A tryptophan juts from one of the β-strands of antitoxin YwqK from Corallococcus, offering a broad aromatic face on a surface rich in glutamates. This protein, of which the sequence below may be a single domain, was the target for a series of nanobody designs. Every structure and every effect on binding described here was computed, not measured.

Target sequence: MRLKTYDDLTWEAEQVFLHDVPFTGSIYVESSSGVPIEETFYVDGLRQGPERTWHESGLLAEEVFYWRNRWHGTSRAWLADGTMIEDCVYLHGVCVVERRWSHSGQLKKDWRSSPDDPAFDLIARIREADGDGPPIDW

Starting nanobody: EVQLVESGGGLVQPGRSLTLSCAASGFNSIIFVLGWYRQAPGKQRELVAAIIVVFTKYADSVKGRFTISRDNAKNSIYLQMNSLRPEDTALYYCARETGPGDPGNLVWGQGTQVTVSS

Co-folded model of the target and the binder:
């Protein structure tokens, strides 16, 4: 369910409700002329799946994937002309792959974590509390 | 990293208005939970107003007097403060989620002082 009207939505403790039930679907915001501005996906009131924003031109500006309110999966950003400037991968809020470019296309960051990184202890605790989420190939 | 810069604070008389601005800079423009908090001397930091996607939330003490708004193109949020009272005197911070999905953890600006006094 994609919502474009918000009157019956509430937000409490980082969880979204529709008619007092945790919301599953998307909240979609557009300009008065129908140009997309942003869309955020929810499962049981939590951000889960993609969040997208668009440039005024209608081209995608940013896309981030969530699992239970945390970044999990790819995170990407583009300039208004479609040039990619960010291409990252997160596991339960922890960045494990980071690629970034300047606005002229010069590579500025190209980094990848190791599974031996101490941050994976934190990832394991989050998985235990919130579930594994979709498998991420990185 | 994300940096938040507040501006617009100052010394004003009771009953007057101020507009606070917070500009975010850094790696992305994806909208997170954004809010204004304040801390008076000797008190804990408290939420004043928050905006997430289409939702706004206000502390009871400021409802009807303060308005939060957002301008995604400028990566900025604003707090319009009307009918200011001496008890609104505080250091005002803007905040957003840390980004990568650490719910409940916030990145803070350095704050802007608002003083309401005769």
């Amino acid at each position: 369910m994609r919502l474009k009207t918000y009157d019956d939505l509430t937000w409490e403790a980082e969880q979204v409700f529709l008619h007092d039930v945790p919301f599953t679907g998307s909240i979609y915001v557009e300009s008065s002329s129908g140009v997309p501005i942003e869309e955020t996906f929810y499962v049981d009131g939590l951000r889960q799946g993609p969040e997208r924003t668009w440039h005024e031109s209608g081209l995608l500006a940013e896309e981030v994937f969530y699992w239970r309110n945390r970044w999990h999966g790819t995170s990407r950003a583009w300039l208004a002309d479609g040039t990619m400037i960010e291409d990252c991968v997160y596991l339960h809020g922890v960045c494990v792959v980071e690629r970034r470019w300047s606005h002229s296309g010069q590579l500025k960051k190209d980094w990848r974590s190791s599974p031996d990184d101490p941050a994976f202890d934190l990832i394991a605790r989050i998985r235990e509390a919130d579930g594994d989420g979709p498998p991420i190939d990185w | 990293e994300v940096q938040l810069v507040e501006s617009g604070g100052g010394l004003v008389q009771p009953g007057r208005s101020l507009t606070l601005s917070c500009a975010a800079s850094g790696f992305n423009s994806i909208i997170f939970v954004l809010g204004w908090y304040r801390q008076a001397p000797g008190k804990q930091r408290e939420l004043v107003a928050a905006i997430i996607v289409v939702f706004t939330k206000y502390a009871d003490s400021v409802k009807g007097r303060f308005t939060i708004s957002r301008d995604n193109a400028k990566n900025s949020i604003y707090l319009q403060m009307n009918s200011l009272r001496p008890e609104d005197t505080a250091l005002y911070y803007c905040a957003r989620e840390t980004g990568p999905g650490d719910p409940g953890n916030l990145v803070w600006g350095q704050g802007t002082q608002v003083t309401v006094s005769s």

Residues are numbered sequentially along each chain, not by an antibody scheme. Each design was made from the best one so far, called the parent sequence, and compared with it.

## Design 1: CDR1 and CDR2 together

F27Y/V53R was predicted to diminish binding greatly. Binder Phe27 in CDR1 had no steady partner, while Val53 in CDR2 grazed target Ile27, Glu38, Thr40 and Tyr42. The variant could not be placed reliably on the target. Arginine may have been too long for this spot despite the nearby glutamate, but the two edits were not separated.

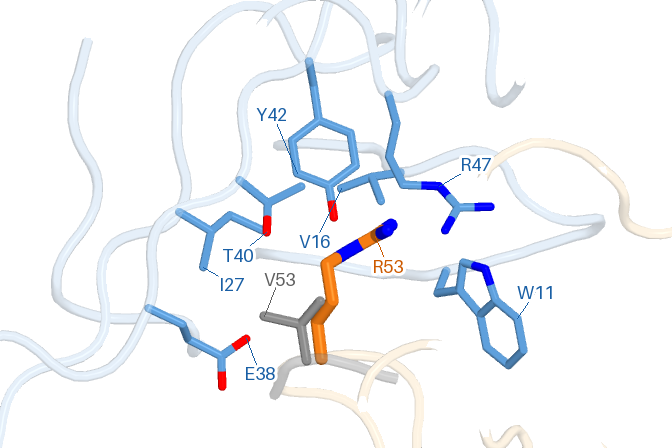
V53R laid onto the parent's pose, with the old side chain gray, the new one orange and target residues, including Ile27, Glu38, Thr40 and Tyr42, blue. Dashes in these pictures mark polar contacts in a single prediction; the text goes by what most predictions agree on, which may be fewer bonds.

## Design 2: two edits in CDR1

N28I/F32G came out ahead in the prediction and became the parent sequence. Binder Asn28 had rested against target Glu62, and Phe32 against target Trp71. Now Ile28 had no consistent contact, and Gly32 only brushed target Arg47, Glu51 and Tyr66.

The nanobody shifted, bringing its Phe27 onto target Ile85 and its Ile52 onto target Arg47, while giving up hydrogen bonds to target Glu62 and Trp71 and a salt bridge to target Glu12. Removing the ring may have allowed a better overall fit, though neither edit was tested alone.

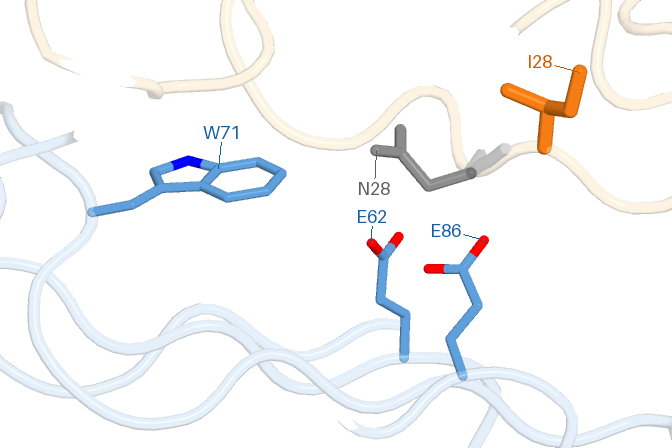
N28I with target Glu62, Trp71 and Glu86.

## Design 3: alanine at 32

With G32A, predicted affinity fell steeply. Binder Gly32 had lain just within reach of target Arg47, Glu51 and Tyr66, and adding a methyl group left no dependable model of the complex. Glycine can adopt backbone angles that are costly for other residues, and CDR1 may have relied on that freedom.

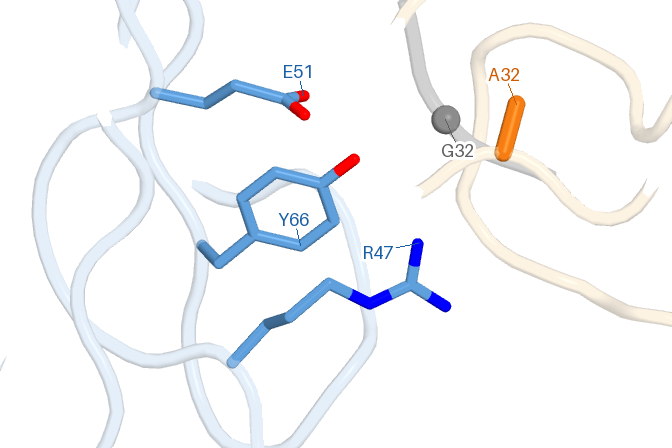
G32A beside target Arg47, Glu51 and Tyr66.

## Design 4: valine at 26

G26V brought a large predicted loss. Binder Gly26, at the start of CDR1, had only skimmed target His103, and the variant had no well-defined position on the target. So faint a contact explains little; a β-branched residue may instead have distorted the loop.

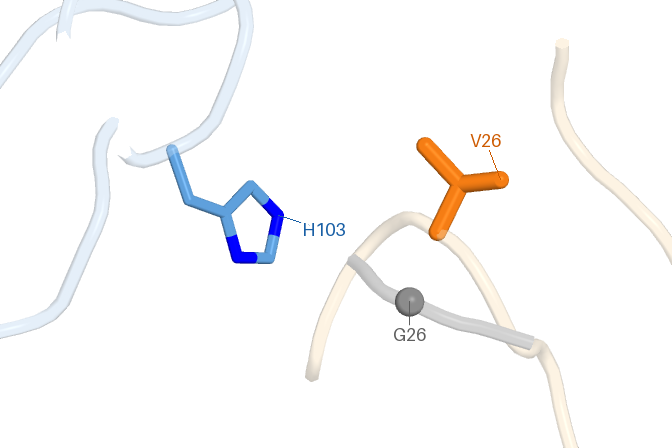
G26V laid onto the parent's pose near target His103.

## Design 5: CDR2 and CDR3 together

F55H/T98M was expected to hurt badly. In CDR2, Phe55 had nestled among target Leu9, Thr10, Trp11, Val16 and Ile27, whereas Thr98 in CDR3 lightly met target Trp71. No convincing complex emerged. A polar histidine would plausibly suit that largely hydrophobic patch poorly, although the methionine could also have contributed.

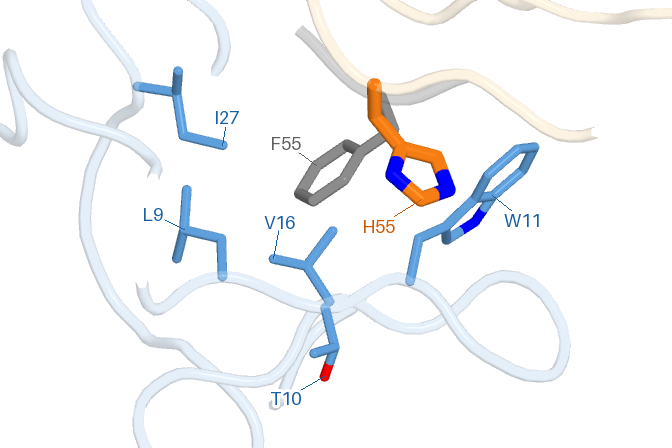
F55H superimposed on the parent's pose among target Leu9, Thr10, Trp11, Val16 and Ile27.

## Design 6: methionine at 31

I31M came out far behind in the prediction. Ile31 of CDR1 had fitted against target Glu51, Thr53, Glu62 and Val64, and with methionine the binding mode became uncertain. Both side chains are hydrophobic, so isoleucine's compact, branched shape probably mattered.

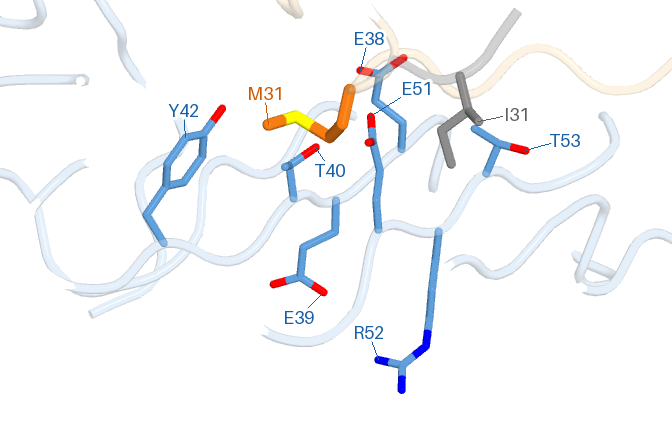
I31M laid onto the parent's pose near target Thr40, Tyr42, Glu51 and Thr53.

## Design 7: asparagine at 96

R96N was predicted to diminish binding. Arg96, at the base of CDR3, had just reached target Trp71, and the shorter asparagine made no lasting contact. Arginine can lie against aromatic rings, but this marginal contact may not account for the whole effect.

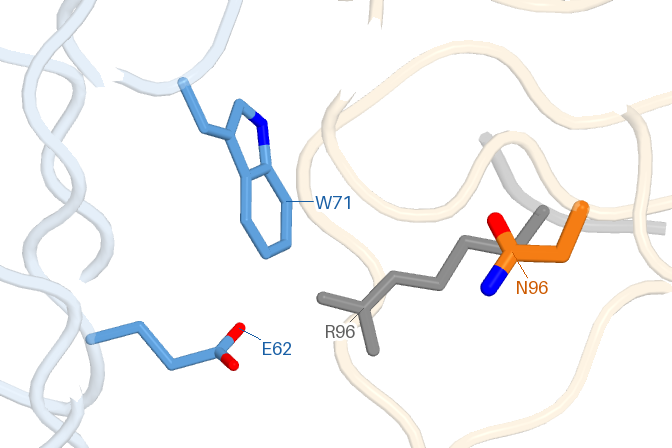
R96N with target Glu62 and Trp71.

## Design 8: leucine at 55

F55L was predicted to boost binding and was carried forward. Leucine in CDR2 kept phenylalanine's contacts with target Leu9, Trp11 and Val16, though not those with Thr10 and Ile27. Binder Ala50 gained contact with target Trp11, while binder Val54 lost target Ile27. A smaller side chain that remained hydrophobic may have let the loop settle closer around the tryptophan.

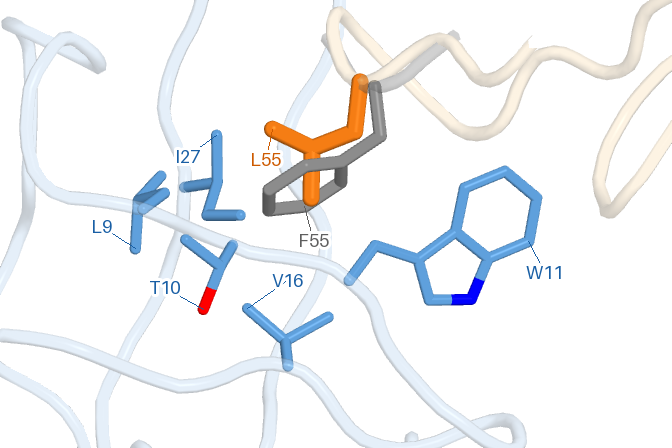
F55L among target Leu9, Thr10, Trp11, Val16 and Ile27.

## Design 9: tyrosine at 50

A50Y caused a sharp fall in predicted affinity. The methyl group of Ala50 in CDR2 had sat against target Trp11, and the variant could not be positioned with confidence. There was probably too little room for a second aromatic ring.

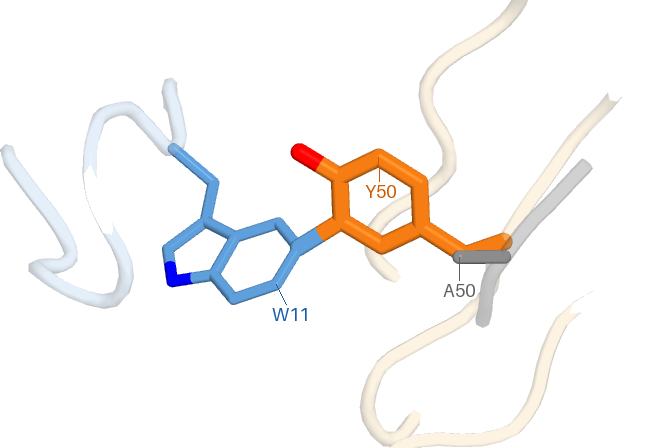
A50Y beside target Trp11.

## Design 10: tyrosine at 96

For R96Y, the predicted loss was large. Binder Arg96 had grazed target Trp71, but tyrosine yielded no trustworthy complex in which the rings might stack. Like asparagine, it removed a positive charge and a long, flexible chain, either of which may have mattered.

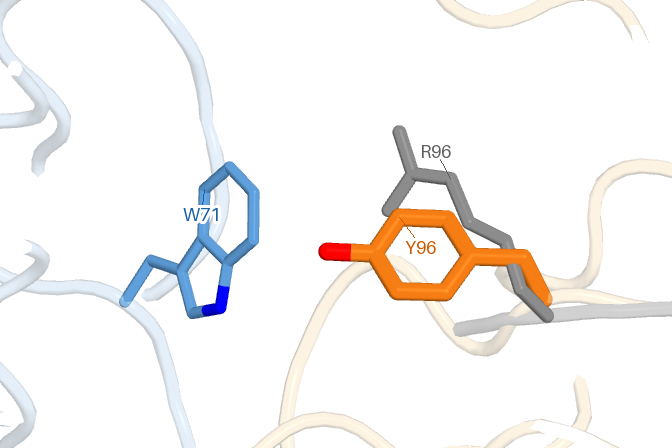
R96Y laid onto the parent's pose next to target Trp71.

## Design 11: alanine at 31

I31A was expected to hurt. The binder's alanine met target Thr40 and Arg47 in place of isoleucine's partners, Glu51, Thr53, Glu62 and Val64. Shortening the side chain cost less than lengthening it to methionine, but both results suggested a site matched to isoleucine's shape.

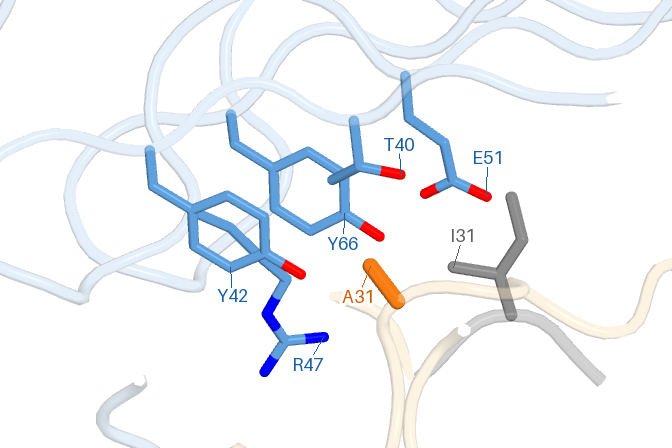
I31A, with the old binder laid onto the new pose, near target Thr40, Tyr42, Arg47, Glu51 and Tyr66.

## Design 12: lysine at 53

V53K was predicted to diminish binding severely. Binder Val53 by now sat against target Glu38 and Thr40, and lysine left the complex unresolved. As with the arginine in design 1, a neighbouring glutamate apparently did not make this a home for a long, positive side chain.

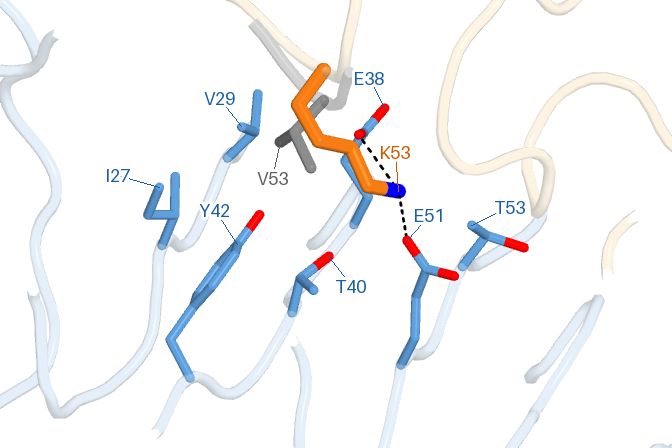
V53K near target Ile27, Glu38, Thr40 and Tyr42.

## Design 13: phenylalanine at 96

R96F came out behind in the prediction. The light contact with target Trp71 disappeared, and binder Ile31 also parted from target Thr53. All three uncharged replacements had thus trailed arginine, though the contacts did not explain why phenylalanine cost less than tyrosine.

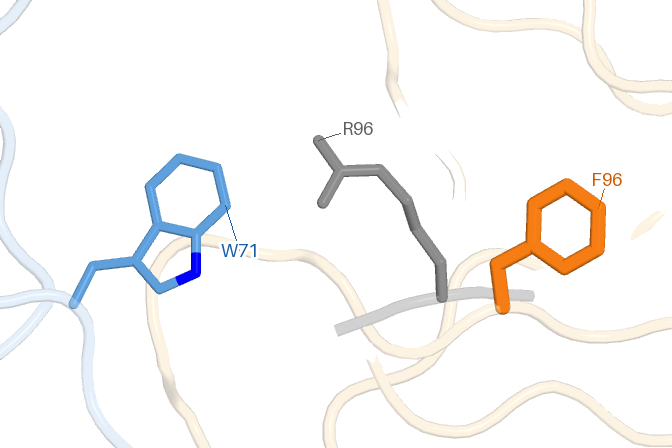
R96F with target Trp71.

## Design 14: tyrosine at 32

With G32Y, predicted affinity fell. Where glycine had brushed target Arg47, Glu51 and Tyr66, tyrosine leaned on target Trp71, as the original phenylalanine had. The nanobody shifted: its Lys57 regained the salt bridge to target Glu12, but its Val33 and Ile52 left target Trp11 and Arg47, respectively.

Alanine had fared worse than tyrosine, so size alone was no explanation. A ring perhaps supported an alternative, less favorable arrangement that a methyl group could not.

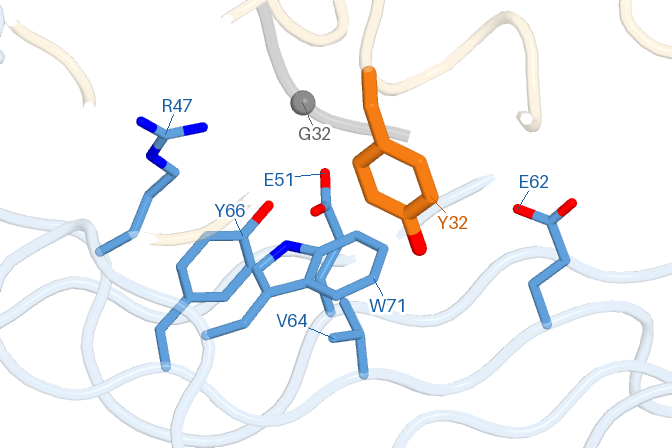
G32Y among target Arg47, Glu51, Tyr66 and Trp71.

## Design 15: tryptophan at 54

V54W was expected to hurt considerably. Val54 of CDR2 had rested on target Tyr6, and with tryptophan no reliable arrangement was found. The indole was probably too bulky for the space that valine occupied.

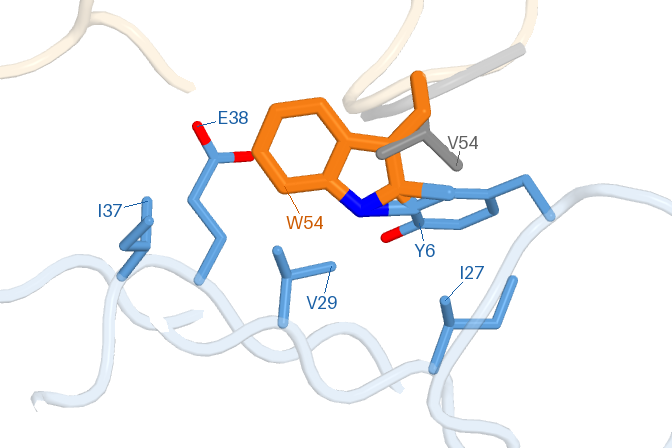
V54W near target Tyr6, Ile27, Val29, Ile37 and Glu38.

## Design 16: leucine at 97

E97L gave a heavy predicted loss. Glu97 of CDR3 had formed a salt bridge with target Arg47, which leucine cannot do, and the variant's placement was uncertain. The charge pair may have steadied this pose, or the glutamate may have helped shape the loop.

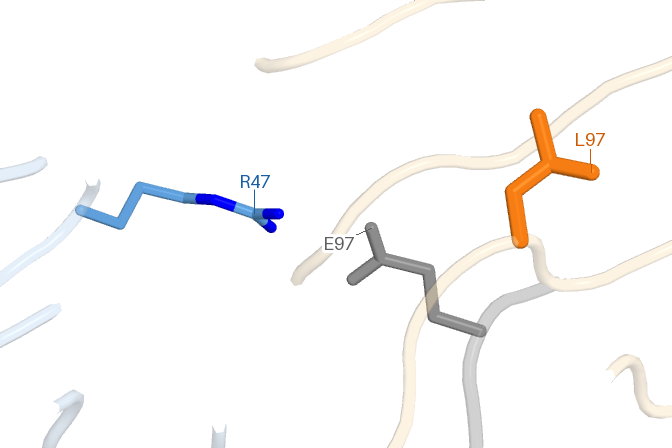
E97L superimposed on the parent's pose beside target Arg47.

## Design 17: methionine at 34

L34M gave a large predicted gain and entered the parent sequence. Neither side chain at this CDR1 position made steady contact with the target. The nanobody nevertheless shifted, setting its Ile28 against target Ala61, Glu62 and Ile85 and breaking the salt bridge from its Glu97 to target Arg47. This position usually faces the nanobody's core, so methionine may have repositioned CDR1 from within.

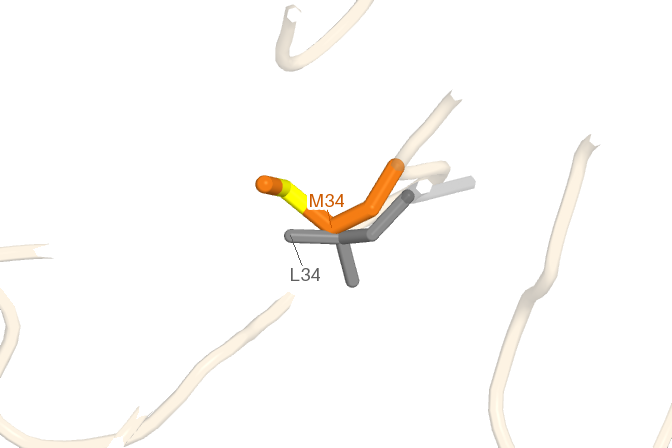
L34M, with no target residue close enough to be drawn.

## Design 18: two edits in CDR3

E97L/T98W came out far behind in the prediction. Binder Glu97 now only grazed target Trp71, but Thr98 lay against target Trp71, Tyr90 and Gly93, pairing its backbone with that of Trp71 and hydrogen-bonding to the backbone of Gly93. The variant gave no credible complex. Tryptophan may have disrupted this close fit, although E97L alone had already been costly in an earlier parent sequence.

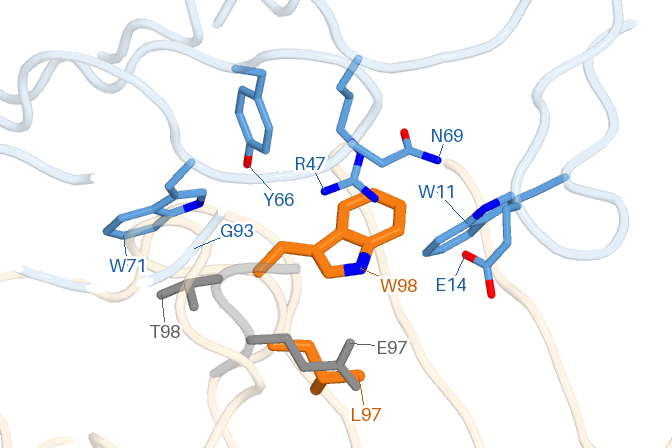
E97L/T98W laid onto the parent's pose near target Arg47, Tyr66, Trp71 and Gly93.

## What the target wants

The best design overall was design 17, which carried N28I/F32G/L34M/F55L. It came out far ahead of the starting nanobody in the prediction, and its interface was modelled with confidence.

Final sequence: EVQLVESGGGLVQPGRSLTLSCAASGFISIIGVMGWYRQAPGKQRELVAAIIVVLTKYADSVKGRFTISRDNAKNSIYLQMNSLRPEDTALYYCARETGPGDPGNLVWGQGTQVTVSS

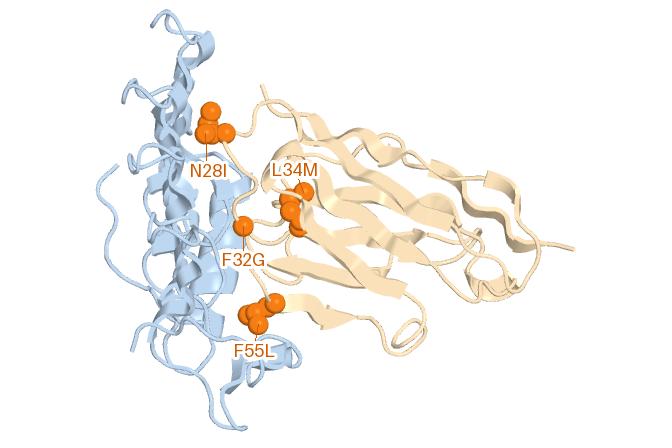
The whole final complex, with the target pale blue, the binder pale orange and the side chains that differ from the start as orange spheres.

The predictions favored a binder that engaged both target tryptophans with side chains of modest bulk. Target Trp11 was surrounded by binder Val33, Ala50, Ile52, Leu55 and Lys57, with alanine preferred to tyrosine at 50 and leucine to phenylalanine at 55. Target Trp71 was met by binder Thr98, through packing and a backbone hydrogen bond, and by Arg96, which outranked every replacement tried. Salt bridges joined binder Lys57, Arg70 and Asp102 to target Glu14, Glu38 and Arg70, respectively, although no edit tested them.

In CDR1, the predictions favored a branched Ile31 against the target strands bearing Thr53 and Val64, glycines at 26 and 32, and methionine at 34 behind the interface. Binder Ile28 and Ser29 added packing and hydrogen bonds around target Glu62. The changes to avoid, by the same predictions, were large rings at binder positions 50 and 54, a long positive side chain at 53 and leucine at 97. Histidine at 55 and bulky residues at 98 were also suspect, though they were tried only in paired edits.